# Designing a nanobody against ribonuclease H

The target is bacterial ribonuclease H, an enzyme that cuts the RNA strand of RNA–DNA hybrids.

Target sequence: MKQVDIFTDGSCLGNPGPGGWAAVLRYAGTQKELGGGFSGTTNNRMEILAVIEGLEALQEPCTVNLYTDSQYVRNAVEKKWLDSWQRNGWKTAARKPVKNKDLWLRLLPLLARHTVKFHWVRGHSGHPENELCDTIARGHASRGGLPPDTQAAG

Starting nanobody sequence: QVQLVESGGGSVQAGGSLRLSCAASGSIFSNLVLGWYRQAPGKQRELVAAITPDSGTRYADFVKGRFTISRDNAKNTVYLQMNSLKPEDTAVYYCKAFVLSTLPGSLIPSYWGQGTQVTVSS

A model of the two together, with the target as the first chain:
Amino acid sequence: MKQVDIFTDGSCLGNPGPGGWAAVLRYAGTQKELGGGFSGTTNNRMEILAVIEGLEALQEPCTVNLYTDSQYVRNAVEKKWLDSWQRNGWKTAARKPVKNKDLWLRLLPLLARHTVKFHWVRGHSGHPENELCDTIARGHASRGGLPPDTQAAG
Amino acid sequence: QVQLVESGGGSVQAGGSLRLSCAASGSIFSNLVLGWYRQAPGKQRELVAAITPDSGTRYADFVKGRFTISRDNAKNTVYLQMNSLKPEDTAVYYCKAFVLSTLPGSLIPSYWGQGTQVTVSS
């Protein structure tokens, strides 16, 4: 399997508000950049979406080192929330519907298709790829003419 | 197609200053994220600084306040003011542009300039 490094970031001007996401993919000395934005969304949605879009861009099953500073994604993976939600019908411990279920459902088959190792990085840690992701995400968030995030009710 | 032309490189003594310029054409400048990268001999190209269309900035840790990225949207030009230069800043400096889109989730087109040499003598 190919080994790919994926760096991700999400940003939101207000929460909810205009937001953007970015992913930087590195393989065999080459680099590609992905990104997009929405007029009304949340920071957590942009952080999950950056991971999804980074993985969806892979043309075949890969071994992936995925770098994110998202505590929300970290908790869902490390605390086995995704496993628990699948067993319990997507309810929180307080028996409320899990937020962002639409995005989590998109992520699950990608995690099954690829061998993904998550690297939890601190924001602004000096990693140049994460700094680029932050800049691209913020660039999209501040750009006019963005489409709505129709699943970001609330 | 975006074309990028760097200028302002040269030789300077340690502690000196240089101002790099990168003129962009072939796309709407306000749709660009712009960055400066550098490549020292035998090293990989690394991000120095990046700037959003609304002039939000990010810097690599090694900059430590010595460099300032800015943009002039009227002149379609991005700048890197480099102060307190050190011999380890010796590299070819490249401008890079990223074309932002309102379309959902797509590959971001990016373009490199030809590079400009910066040499810092001790």

The site spans the target's strand from Gln31 to Phe38, its helical stretch from Pro128 to Ser142, and nearby residues. Numbering runs sequentially along each chain, without an antibody scheme. None of these binders has been made or tested, so all structures and outcomes are computed.

## L100F

The binder's CDR3 residue Leu100 rests against the target's Gly139 and His140. How does L100F stack up against the starting design on binding?

Prediction: Far behind it, with no reliable bound pose. Leucine lies close to the helix backbone here, so a rigid ring may not fit.

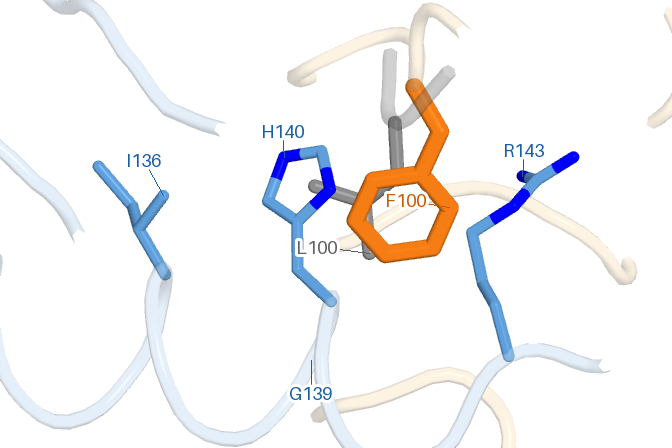
L100F near the target's Gly139 and His140, with the old side chain gray, the new one orange and target residues blue. Only one of the repeated predictions is pictured each time, with dashes for its possible hydrogen bonds; the text counts only contacts that most of the models share.

## F98M and G105D

In the binder's CDR3, Phe98 packs against the target's Glu33 and Leu132, while Gly105 grazes Trp21 and Gly35. Where does F98M with G105D land relative to the starting design?

Prediction: Far below it, and the placement is uncertain. Losing the ring or adding a charge could each be responsible.

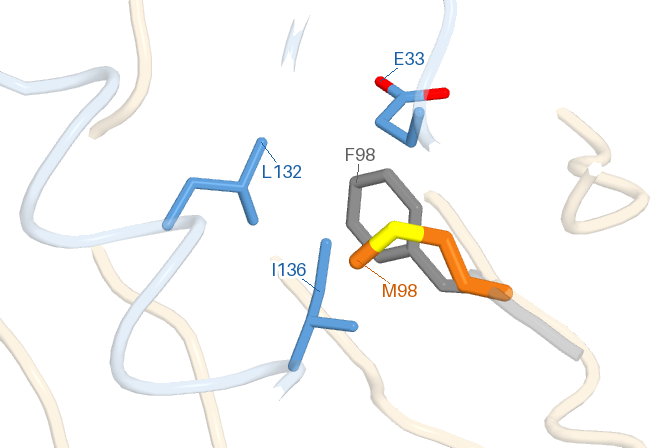
F98M beside the target's Glu33, Leu132 and Ile136.

## V33I and I51P

The binder's Val33 (CDR1) and Ile51 (CDR2) both brush the target's Thr135, and Val33 also approaches Ile136 and Gly139. Is V33I with I51P worse at binding than the starting design?

Prediction: Yes, much worse, with no dependable pose. Proline may distort the binder's strand, or the larger isoleucine may crowd the target's helix.

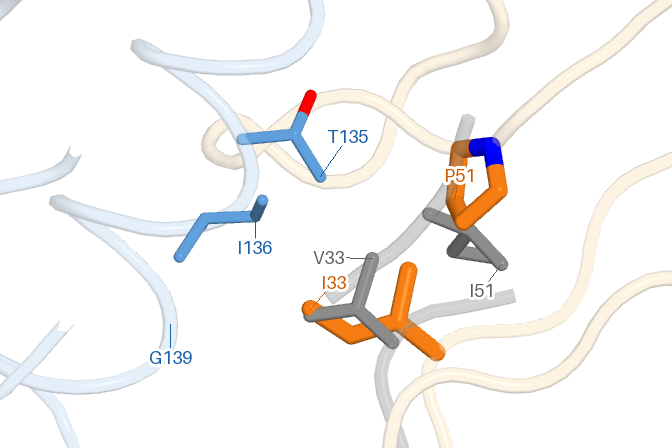
V33I and I51P near the target's Thr135, Ile136 and Gly139.

## I108D

The binder's CDR3 residue Ile108 forms a backbone hydrogen bond with the target's Glu33 and packs against Glu33, Leu34, Gly35 and Ile136. How does I108D compare with the starting design?

Prediction: It falls far behind, and no convincing complex emerges. Aspartate probably suffers from placing a charge in a largely nonpolar groove beside an acidic residue.

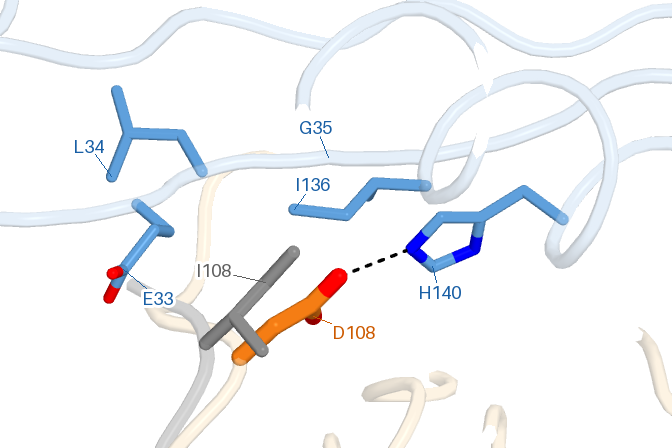
I108D among the target's Glu33, Leu34, Gly35 and Ile136.

## G56S and S110F

The binder's Gly56 (CDR2) only skims the target's Arg138, as Ser110 (CDR3) does Glu33. Where does G56S with S110F land relative to the starting design?

Prediction: Far below it, without a trustworthy pose. Such light contacts do not explain the drop, though phenylalanine's bulk may contribute.

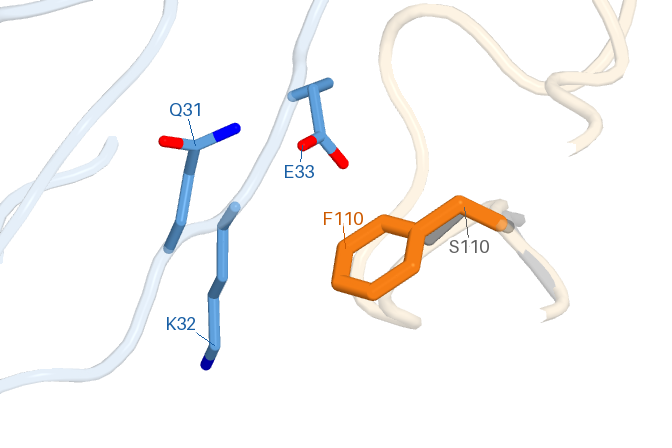
S110F, overlaid on the earlier pose, near the target's Gln31, Lys32 and Glu33.

## D54T

The binder's CDR2 residue Asp54 makes marginal contact with the target's Ser142. Is D54T worse at binding than the starting design?

Prediction: No, it is better, and becomes the best design so far. Threonine touches Ser142 just as lightly, while the binder's Arg58 gains packing against the target's Glu131. Removing the charge may help settle CDR2, but the local contacts offer no clear explanation.

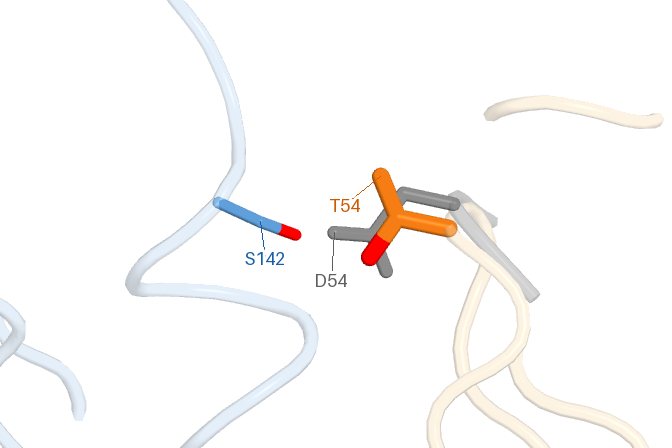
D54T beside the target's Ser142.

## K96R and F98L

At the base of the binder's CDR3, Lys96 forms a salt bridge with the target's Glu33, and Phe98 now covers Glu33, Leu132 and Ile136. How does K96R with F98L stack up against the best design so far?

Prediction: Behind it. Arginine keeps the salt bridge, but leucine no longer reaches the target's Leu132, and the binder's Ser106 loses its backbone bond to the target's Gly35. Looser packing is plausible, though either change could be the cause.

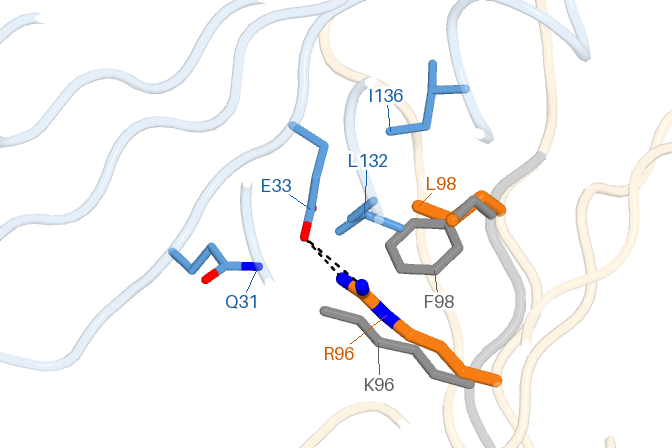
K96R and F98L near the target's Glu33, Leu132 and Ile136.

## F98L and G105P

The binder's Phe98 lies against the target's Glu33, Leu132 and Ile136, and Gly105 grazes Trp21 and Gly35. Where does F98L with G105P land relative to the best design so far?

Prediction: Far below it. Leucine again misses the target's Leu132, and proline makes no lasting contact. The binder's Gln44 gains a hydrogen bond to the target's Arg26, but Arg58 loses one to the target's His124, and Leu107 leaves the target's Lys32. These scattered effects suggest a shifted fit.

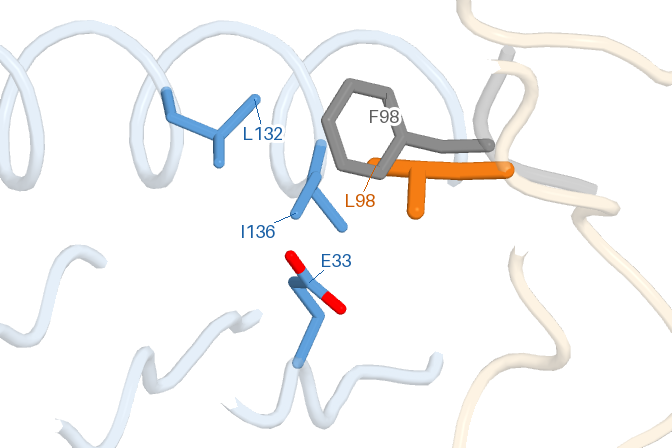
F98L beside the target's Glu33, Leu132 and Ile136.

## G56V and I108V

The binder's Gly56 skims the target's Arg138, while Ile108 sits between the Glu33–Gly35 strand and Ile136. Is G56V with I108V worse at binding than the best design so far?

Prediction: No, it is better, and both changes join D54T. The binder's Val56 still only skims the target's Arg138. Val108 keeps the strand contacts, backbone bond included, but loses the target's Ile136. A shorter nonpolar side chain seems tolerated, although the contacts do not explain the gain.

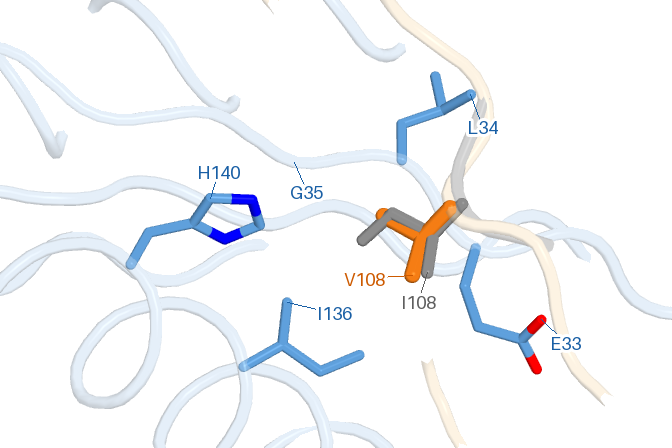
I108V among the target's Glu33, Leu34, Gly35 and Ile136.

## S101Y and S106N

In the binder's CDR3, Ser101 brushes the target's His140 and Arg143, and Ser106 bonds to Gly35 through the backbone. How does S101Y with S106N compare with the best design so far?

Prediction: It trails far behind. Tyrosine adds no firm contact, while asparagine keeps the backbone bond, packs against the target's Trp21 and hydrogen-bonds to Glu53. The contacts leave the loss unexplained, a reminder that extra ones guarantee nothing.

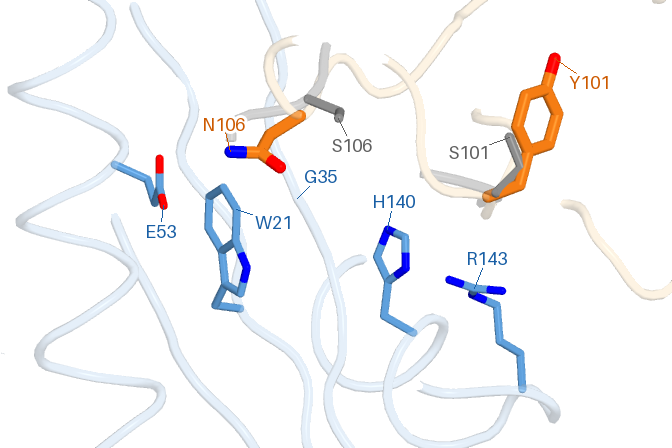
S101Y and S106N near the target's Trp21, Gly35, Glu53, His140 and Arg143.

## S101Y and G105N

The binder's Ser101 lightly touches the target's His140 and Arg143, as Gly105 does Gly35. Where does S101Y with G105N land relative to the best design so far?

Prediction: Far below it. Tyrosine stays marginal, and asparagine finds no steady partner. S101Y is a suspect because both designs carrying it fall sharply, but it is never tried alone.

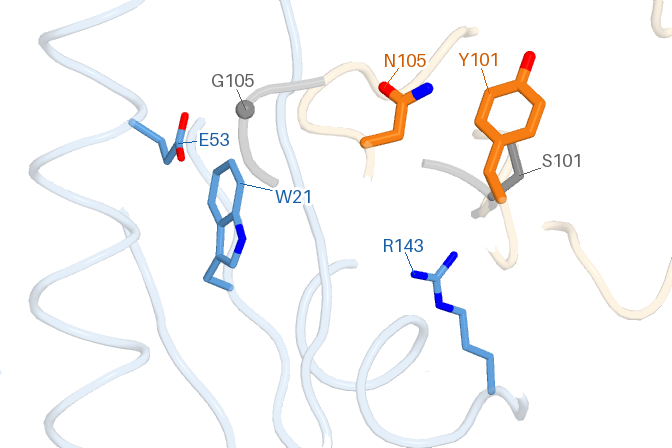
S101Y and G105N near the target's Trp21, Glu53 and Arg143.

## T52Y and R58N

In the binder's CDR2, Thr52 packs against the target's Thr135 and Gly139. The binder's Arg58 rests on the target's His124 and Glu131 and forms salt bridges with Glu131 and Asp134, close to the like-charged Arg138. Is T52Y with R58N worse at binding than the best design so far?

Prediction: Yes, much worse, with no reliable pose. Asparagine cannot form salt bridges, and tyrosine may be too large to sit against the helix.

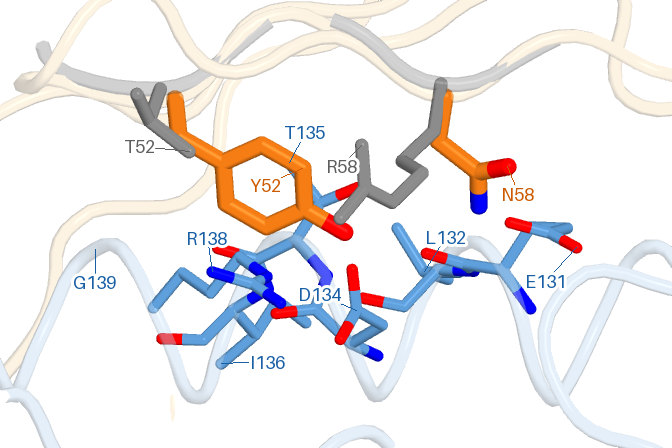
T52Y and R58N, overlaid on the earlier pose, near the target's Glu131, Asp134, Thr135 and Gly139.

## G105A and V108I

The binder's Gly105 grazes the target's Gly35, and Val108 lies along Glu33, Leu34 and Gly35. How does G105A with V108I stack up against the best design so far?

Prediction: Ahead of it, so both changes are kept. Alanine packs against the target's Trp21, and the restored isoleucine reaches Ile136 and His140. The binder's Leu103 gains a backbone bond to the target's Gly37, while the binder's Pro104 hydrogen-bonds to the target's Trp21 and packs against Pro147. Together the changes appear to seat CDR3 more fully.

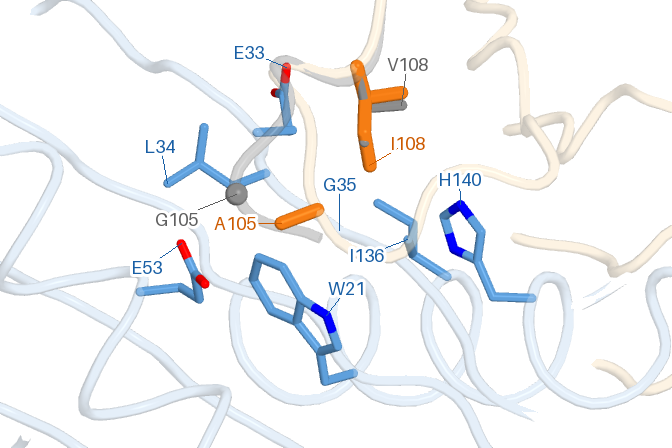
G105A and V108I near the target's Trp21, Glu33, Ile136 and His140.

## A105P

The binder's Ala105 rests on the target's Trp21. Where does A105P land relative to the best design so far?

Prediction: Far below it, with the placement in doubt. Proline restricts the backbone and, directly after the binder's Pro104, may force an unsuitable turn.

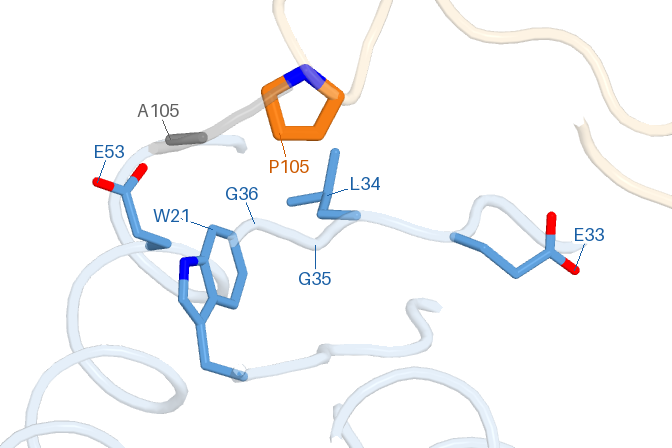
A105P, overlaid on the earlier pose, near the target's Trp21 and Gly35.

## F98Y

The binder's Phe98 packs against the target's Glu33, Leu132 and Ile136. Is F98Y worse at binding than the best design so far?

Prediction: Yes, much worse, and no credible pose appears. The added hydroxyl may lack room or a hydrogen-bond partner.

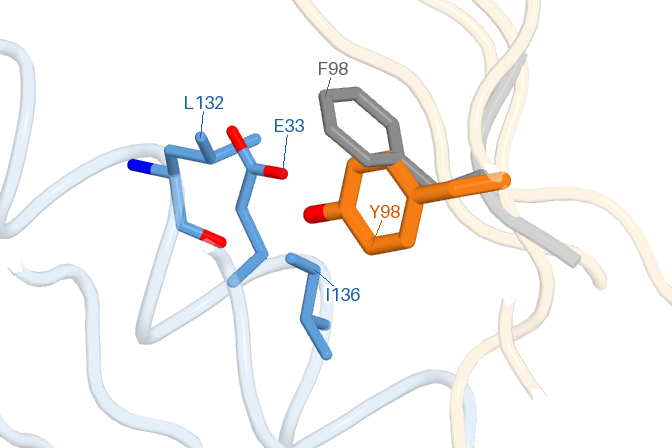
F98Y, overlaid on the earlier pose, beside the target's Glu33, Leu132 and Ile136.

## What this target wants

The best design overall carries D54T, G56V and G105A, with position 108 back to isoleucine. It is predicted to bind far better than the start, through a confidently modelled interface.

Final nanobody sequence: QVQLVESGGGSVQAGGSLRLSCAASGSIFSNLVLGWYRQAPGKQRELVAAITPTSVTRYADFVKGRFTISRDNAKNTVYLQMNSLKPEDTAVYYCKAFVLSTLPASLIPSYWGQGTQVTVSS

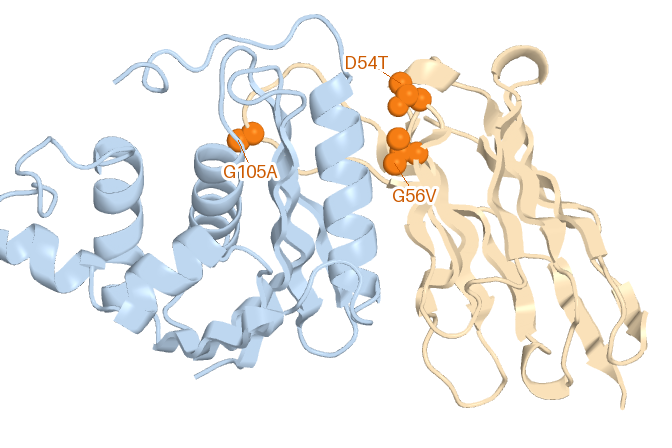
The final complex, with the target pale blue, the binder pale orange and side chains that differ from the start as orange spheres.

The predictions favor a CDR3 that pairs with the target's strand, through backbone bonds from the binder's Leu103, Ser106 and Ile108 to the target's Gly37, Gly35 and Glu33. They favor closely fitted nonpolar side chains on the binder: phenylalanine at 98, leucine at 100, alanine at 105, and isoleucine or valine at 108.

Against the target's helix, the favored binder keeps a compact Thr52 and carries uncharged Thr54 and Val56. Positive charges at its positions 58 and 96 meet the target's Glu131, Asp134 and Glu33.

Single changes to the binder argue against phenylalanine at 100, tyrosine at 98, proline at 105 and aspartate at 108. Paired changes suggest, less firmly, avoiding proline at 51, bulky rings at 52, 101 and 110, polar side chains at 105, and loss of the charge at 58.